User: The target is the archaeal UPF0248 protein J2P12_04295: MRSLLSRILHGPGTYADIEVVYRHRGVPNDELTIKVSTISRLGRGWFMLADRETQIPYHRVLTVKNSRSGEILWKKRQPDQN
The starting antibody Fv, with heavy (HC) and light (LC) chains each numbered sequentially, is: VH: EVKLLESGPGLVQPSQTLSLTCTVSGFSLTSSTISWVRQPPGKGLEWIAAILFFGEKLYNSALKSRLSINRDTSKSQVFLKMNSLQTEDTAIYFCTRNGGDDDVGYWGPGTMVTVSS VL: DIQMTQSPPSLSASLGDKVTITCQASQDILPFLAWYQQKPGKAPRQLIRYASILNLGTPSRFSGSGSGRDFSFSISNVASEDIASYYCLQGYEDTTFGAGTKLEIK

Structure prediction before any mutation:
Amino acid sequence: MRSLLSRILHGPGTYADIEVVYRHRGVPNDELTIKVSTISRLGRGWFMLADRETQIPYHRVLTVKNSRSGEILWKKRQPDQN
Amino acid sequence: EVKLLESGPGLVQPSQTLSLTCTVSGFSLTSSTISWVRQPPGKGLEWIAAILFFGEKLYNSALKSRLSINRDTSKSQVFLKMNSLQTEDTAIYFCTRNGGDDDVGYWGPGTMVTVSS
Amino acid sequence: DIQMTQSPPSLSASLGDKVTITCQASQDILPFLAWYQQKPGKAPRQLIRYASILNLGTPSRFSGSGSGRDFSFSISNVASEDIASYYCLQGYEDTTFGAGTKLEIK
Repeated sequence: MRSLLSRILHGPGTYADIEVVYRHRGVPNDELTIKVSTISRLGRGWFMLADRETQIPYHRVLTVKNSRSGEILWKKRQPDQN
Repeated sequence: EVKLLESGPGLVQPSQTLSLTCTVSGFSLTSSTISWVRQPPGKGLEWIAAILFFGEKLYNSALKSRLSINRDTSKSQVFLKMNSLQTEDTAIYFCTRNGGDDDVGYWGPGTMVTVSS
Repeated sequence: DIQMTQSPPSLSASLGDKVTITCQASQDILPFLAWYQQKPGKAPRQLIRYASILNLGTPSRFSGSGSGRDFSFSISNVASEDIASYYCLQGYEDTTFGAGTKLEIK
């Protein structure tokens, strides 16, 4: 996850189109969506939000997507559903 | 208005250290990633290094041992140093910006660096 | 170390033609690919980001497609202002340009 976010932030396009969906208890569907441009630091096991205080562990990330195209760049593997 | 302008020594000798400056205006370095790209005369483009908006540094792995990228956010300047110059380092050097909300890529006009005895 | 194989190295086209340039990556790079135009004596200009998304100001006759390893860039109705070199750029790891394609008009 850290490597993917780093690639997005220094990659060949703008990162304005890229969003992260992560698990957050107490909101509808227990998910929040942020733009990668609001990340203020990439730590070893977490990324920091724009407040420069709140740290989100990488394991809470559910989806990384391109908001303009709708393309899913990464999605957390779910248990089999049969 | 977003602008980038490279400045450098023009002519340098082999084994010397290259020092380049990218001076930016119209945006904050704390909201943009700045990259350096070079192009030898008559040849293709080569990415060199980047500094992310939060200060993380990335280097072309083939050149990493000779490179250092730094910035002074208060002066709106990004610096590239390259040690142990060789004639193969002769190129136009560009700085370029990637902003989070920017649909348009911004490039400086480039600065020519010639490495010759 | 991701290698980008760009083809062809040069193209000669007539006005109004459709041309296609390809880039093949040595590994899966997802959609982390951009297309650049460089006119003689000028800085490069990014035309397309994330393989298929046109940047602001890119004429609609330009298009890109692909994902994974295989990517295409096309110009419909080639015009004289399209005389340039074209480069793909992968941004998945260590950021690498393709070798370039020079487009000339007959």

Model: All structures and binding effects here are computed predictions, not experimental measurements.

User: What does HC L52→I/G99→L/G100→N with LC G91→N do?

Model: Predicted affinity decreases sharply, and no reliable pose emerges. HC G100 originally makes a backbone hydrogen bond with target A16, while HC G99 and LC G91 lie near the target's G11–Y15 loop. Replacing these glycines may crowd it, but no single substitution can be blamed.

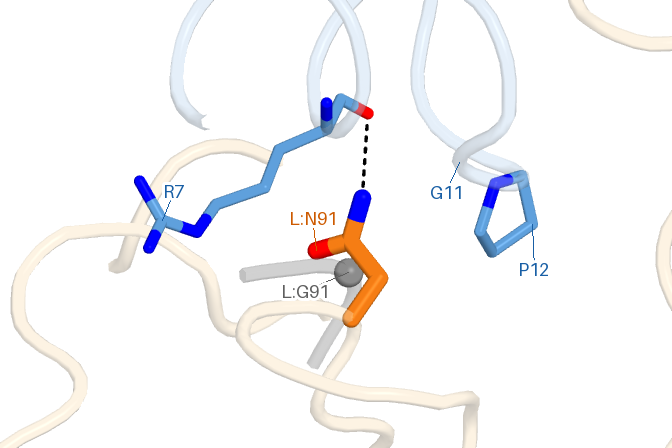
LC G91→N beside target R7, G11 and P12, with the old side chain gray, the new one orange and the target blue. The close-ups each come from a single predicted structure, whose polar contacts are dashed; only those that persist from model to model count as bonds in the text.

User: And HC F53→P/G99→K?

Model: This is predicted to diminish binding, leaving the pose uncertain. Proline removes the ring resting against target L9, Y15 and I39, and lysine adds bulk near T14 and Y15. Either could be responsible.

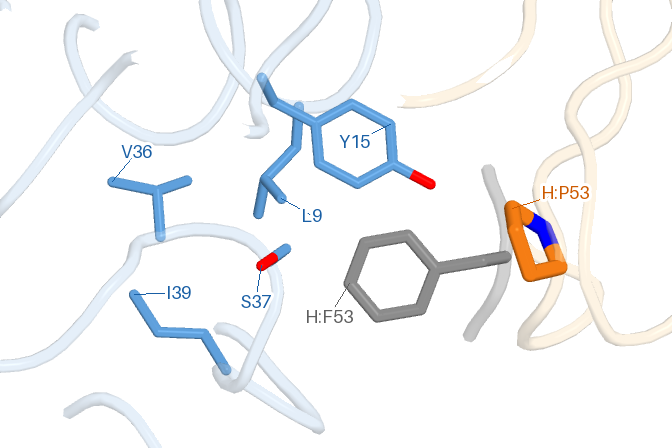
HC F53→P near target L9, Y15 and I39.

User: What about HC L52→I with LC T95→Q?

Model: The modelled interaction gets stronger, making this the best design so far. HC I52 keeps leucine's contacts with target L9 and H10. LC T95 only grazes H10, whereas the longer glutamine hydrogen-bonds to its backbone. That bond plausibly helps, though the substitutions are not separated.

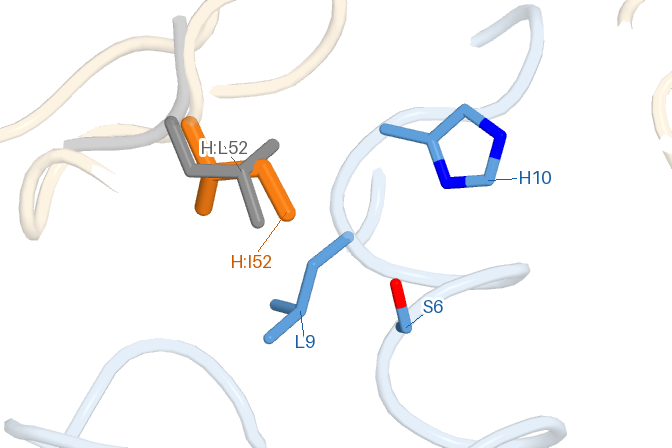
HC L52→I beside target S6, L9 and H10.

User: From there, HC E56→K with LC Q95→S?

Model: The pair is predicted to be very harmful, with no dependable pose. Lysine puts a positive charge where HC E56 forms a salt bridge with target R2, and serine is probably too short to reach the H10 backbone.

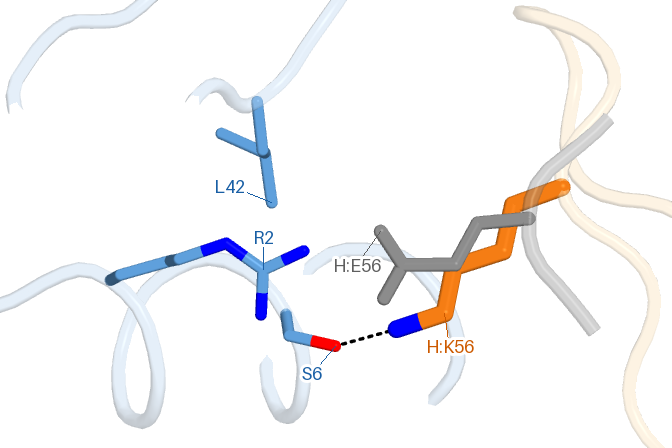
HC E56→K near target R2, S6 and L42.

User: How about HC D101→E/D103→T with LC L89→M/Q95→K?

Model: Predicted affinity decreases greatly, and the complex cannot be placed reliably. The aspartates have little target contact to lose, but LC L89 rests against target P12 and LC Q95 bonds to H10. Disturbing those is the likelier cause.

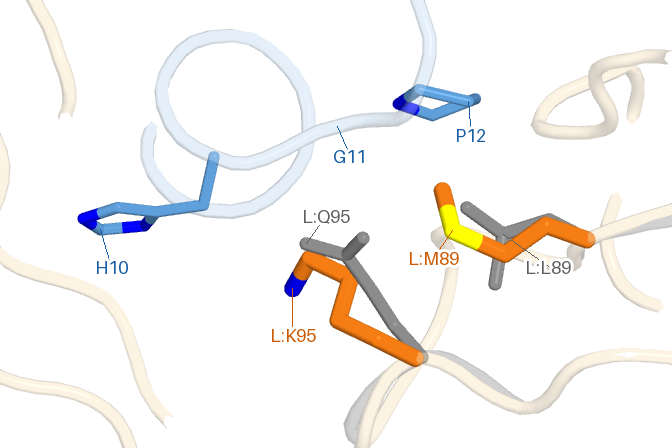
LC Q95→K and L89→M around target H10, G11 and P12.

User: What happens with HC L58→F alone?

Model: It is predicted to boost binding and joins the best design so far. Leucine touches target H10, while phenylalanine also reaches S6. The broad ring probably covers this surface better, although LC P31 loses contact with target L73.

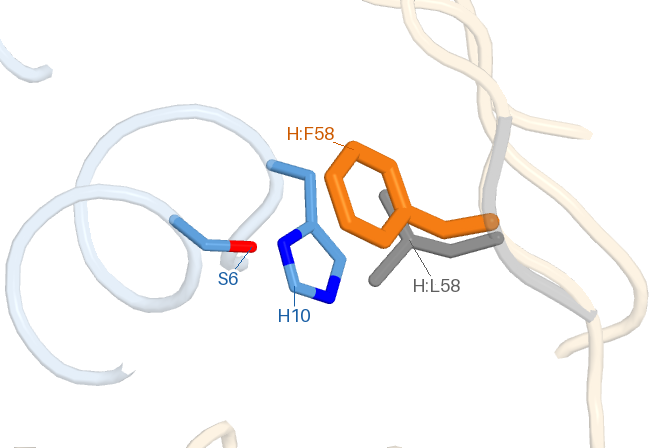
HC L58→F beside target S6 and H10.

User: And HC T33→N/F53→L with LC I53→P/L89→W?

Model: The modelled interaction gets much weaker, without a trustworthy pose. Beforehand, HC T33 bonds to the target's L9 backbone, HC F53 contacts L9, Y15, S37 and I39, and LC I53 touches S69. Shrinking HC F53 could cost packing, and tryptophan at LC 89 could crowd target P12.

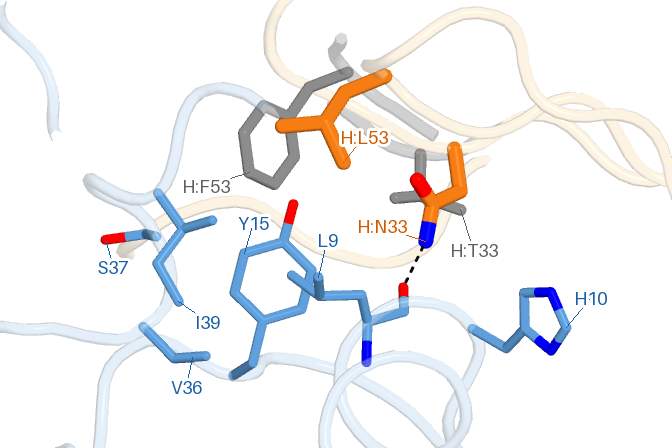
HC F53→L and T33→N near target L9, H10, Y15 and I39.

User: What about HC S31→R with LC D94→E?

Model: Predicted affinity decreases. HC 31 keeps its backbone hydrogen bond to target Y15, and LC 94 has no stable contact either way. Contacts with target S6, E71 and L73 disappear elsewhere, but the local interactions offer no explanation.

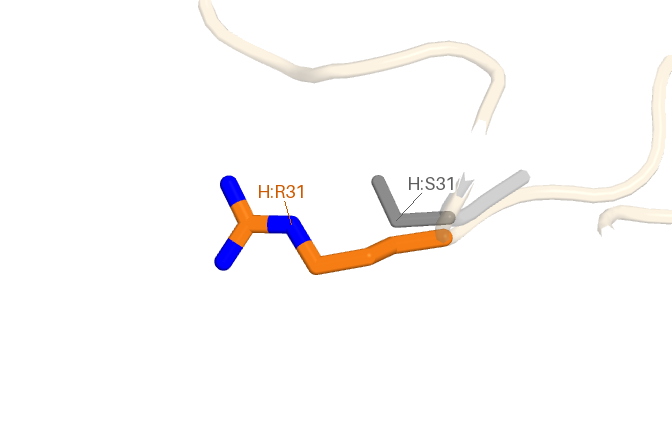
HC S31→R, with no target residue near enough to be drawn.

User: Does HC G105→Q matter?

Model: It is predicted to be harmless but is not kept. Glutamine brushes target P12, which glycine does not. HC D103 gains a salt bridge with target R68 while HC V104 loses contact with T14, perhaps an even trade.

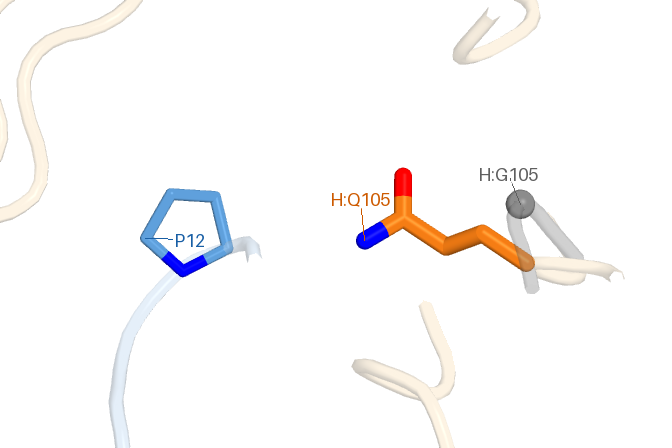
HC G105→Q near target P12.

User: And HC A50→F?

Model: This is predicted to diminish binding greatly. Alanine just reaches target H10, while phenylalanine presses against it, and HC V104 loses target T14. Despite the added contact, the ring is probably too large for this space.

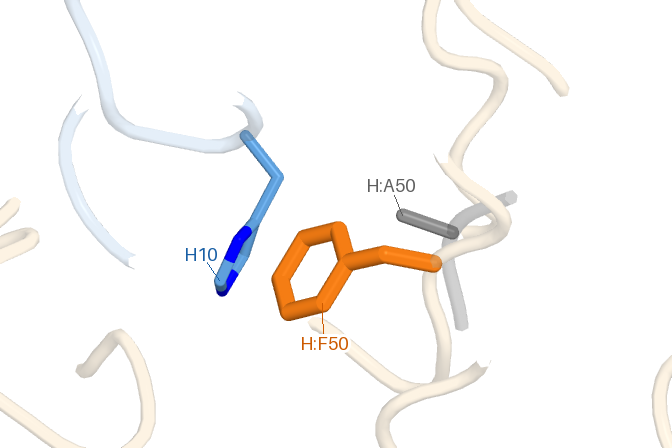
HC A50→F beside target H10.

User: What does HC I52→F with LC Y92→F do?

Model: The modelled interaction gets far weaker. LC 92 retains its contacts with target R7. HC F52 keeps L9 and H10 and adds S6, but HC F58 loses S6 and HC F53 loses S37, suggesting that the new ring displaces its neighbours.

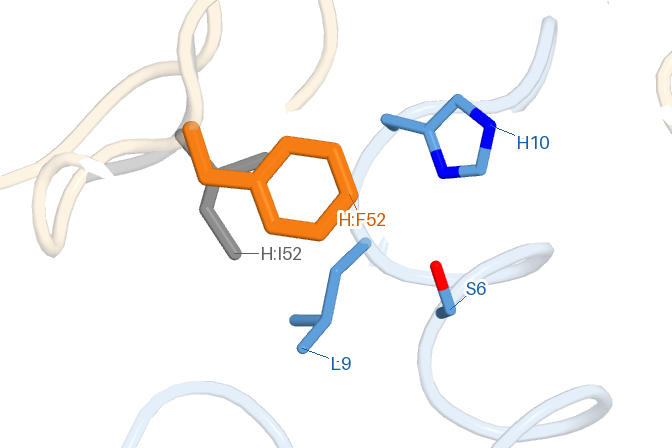
HC I52→F beside target S6, L9 and H10.

User: What about HC I52→F/F58→V?

Model: Predicted affinity decreases steeply. HC F52 holds target H10 but loses L9, and valine gives up HC F58's contacts with S6 and H10. Both variants with HC F52 fare badly, implicating that ring without isolating it.

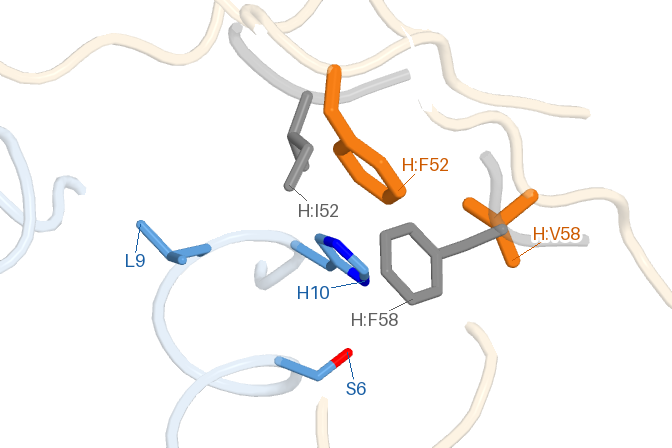
HC I52→F/F58→V around target S6, L9 and H10.

User: And HC E56→D/F58→H with LC F32→L/Y50→N?

Model: The combination is predicted to be harmful. HC H58 hydrogen-bonds to target S6 and keeps H10, but the shorter HC D56 loses the R2 salt bridge. LC L32 merely skims I8, where phenylalanine covers L4, R7, I8 and L73. LC N50 keeps the T14 backbone bond but loses G13 and I18. These losses probably outweigh the new bond.

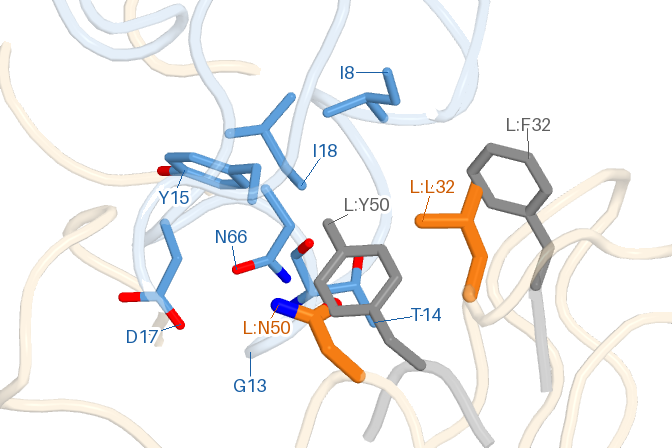
LC Y50→N and F32→L near target I8, G13, T14 and I18.

User: How does HC G100→D fare?

Model: Predicted affinity is about unchanged, so it is not adopted. Glycine lightly touches target T14, Y15 and A16, while aspartate settles against Y15. There appears to be room for this side chain, but little reward.

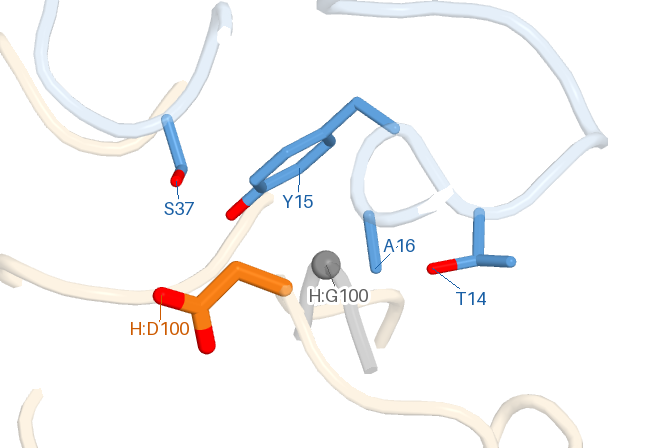
HC G100→D near target T14, Y15 and A16.

User: What about HC T33→N/F58→A/D101→F with LC R49→N?

Model: The set is predicted to be harmless, and the best design so far stays. HC 33 and 101 keep their hydrogen bonds to target L9 and T14. HC A58 gives up most of the ring's contact, and LC N49 loses the salt bridge to target D17. New contacts from HC N33 to Y15 and HC E56 to H10 may compensate.

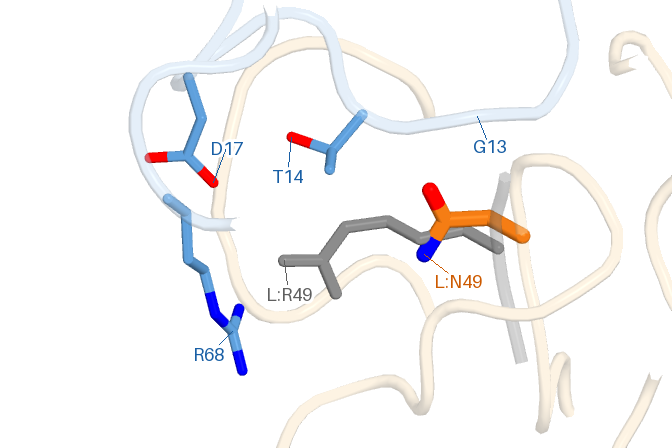
LC R49→N near target G13, T14, D17 and R68.

User: And LC R49→N by itself?

Model: The modelled interaction holds about steady, and the substitution is left out. Asparagine keeps target G13 but loses T14 and the D17 salt bridge. It also removes a positive charge near target R68, so lost attraction and relieved repulsion may cancel.

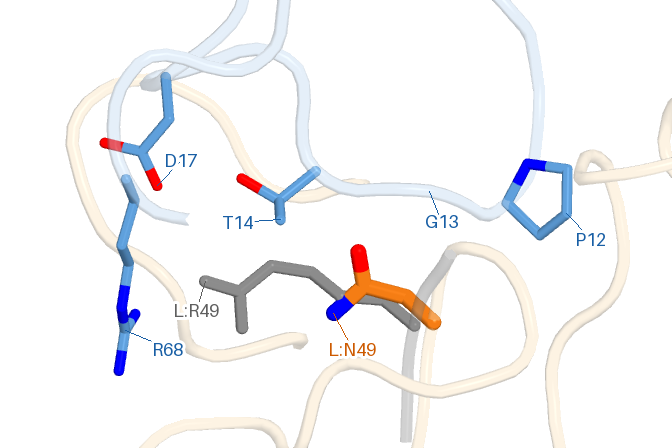
LC R49→N among target P12, G13, T14, D17 and R68.

User: What does HC G100→D/D103→P/G105→Q with LC L30→E do?

Model: Predicted affinity increases, and all four are kept. HC D103 has no lasting target contact, whereas proline meets D17 and makes a backbone hydrogen bond with T14. HC T33 and N98 gain backbone bonds with target Y15. HC D100 and Q105 touch the target only lightly, and LC 30 stays out of contact. Since HC G100→D and G105→Q are each neutral alone, proline shaping the loop is a plausible but unproven explanation.

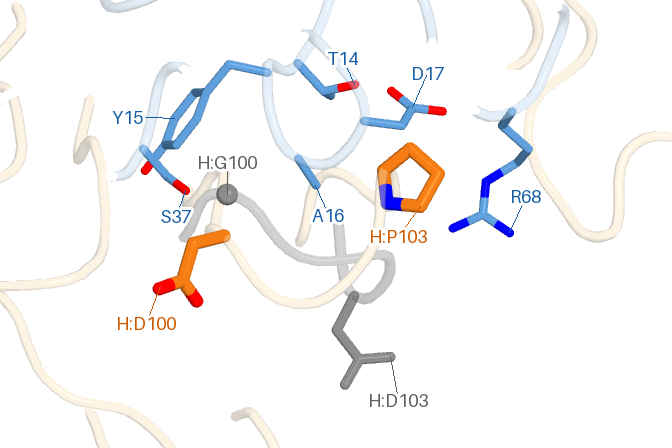
HC G100→D and D103→P near target T14, Y15, A16 and D17.

User: Which design is best overall?

Model: That one, combining HC L52→I/L58→F/G100→D/D103→P/G105→Q with LC L30→E/T95→Q. Its predicted binding is far stronger than the starting design's, and its interface is modelled confidently.

Its sequence is: VH: EVKLLESGPGLVQPSQTLSLTCTVSGFSLTSSTISWVRQPPGKGLEWIAAIIFFGEKFYNSALKSRLSINRDTSKSQVFLKMNSLQTEDTAIYFCTRNGDDDPVQYWGPGTMVTVSS VL: DIQMTQSPPSLSASLGDKVTITCQASQDIEPFLAWYQQKPGKAPRQLIRYASILNLGTPSRFSGSGSGRDFSFSISNVASEDIASYYCLQGYEDQTFGAGTKLEIK

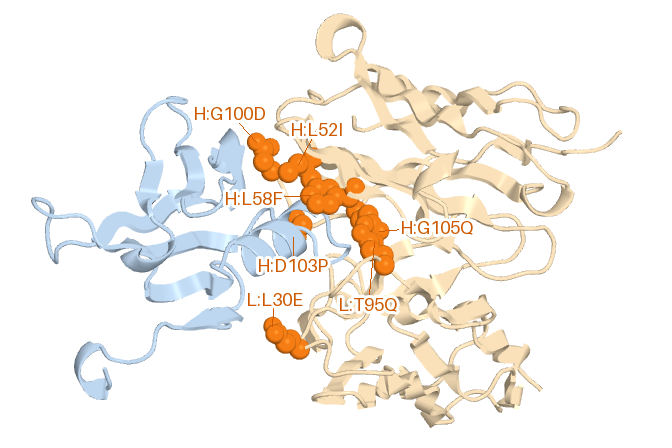
The final complex, with the target pale blue, the binder pale orange and side chains differing from the start as orange spheres.

User: What does this target want from a binder?

Model: The predictions favor hydrophobic cover around target L9 and H10: an aliphatic residue at HC 52 and aromatic rings at HC 53 and 54. Phenylalanine outperforms leucine at HC 58, though alanine is tolerated alongside other substitutions. LC F32 and Y50 supply further aromatic cover over target L4, R7 and I18.

They also favor hydrogen bonds to the target's L9–Y15 backbone, through polar side chains at HC T33, HC N98, LC Q46 and LC Q95 and the backbone of HC P103. LC A34 and L89 cradle target P12. Glutamate at HC 56 pairs with target R2, whereas LC R49's salt bridge appears dispensable.

The clearest thing to avoid is a bulky ring at HC 50. On evidence from combined substitutions only, the predictions also disfavor phenylalanine at HC 52, enlarging HC G99, shrinking HC F53 or LC F32, and replacing HC E56, LC L89 or LC Q95.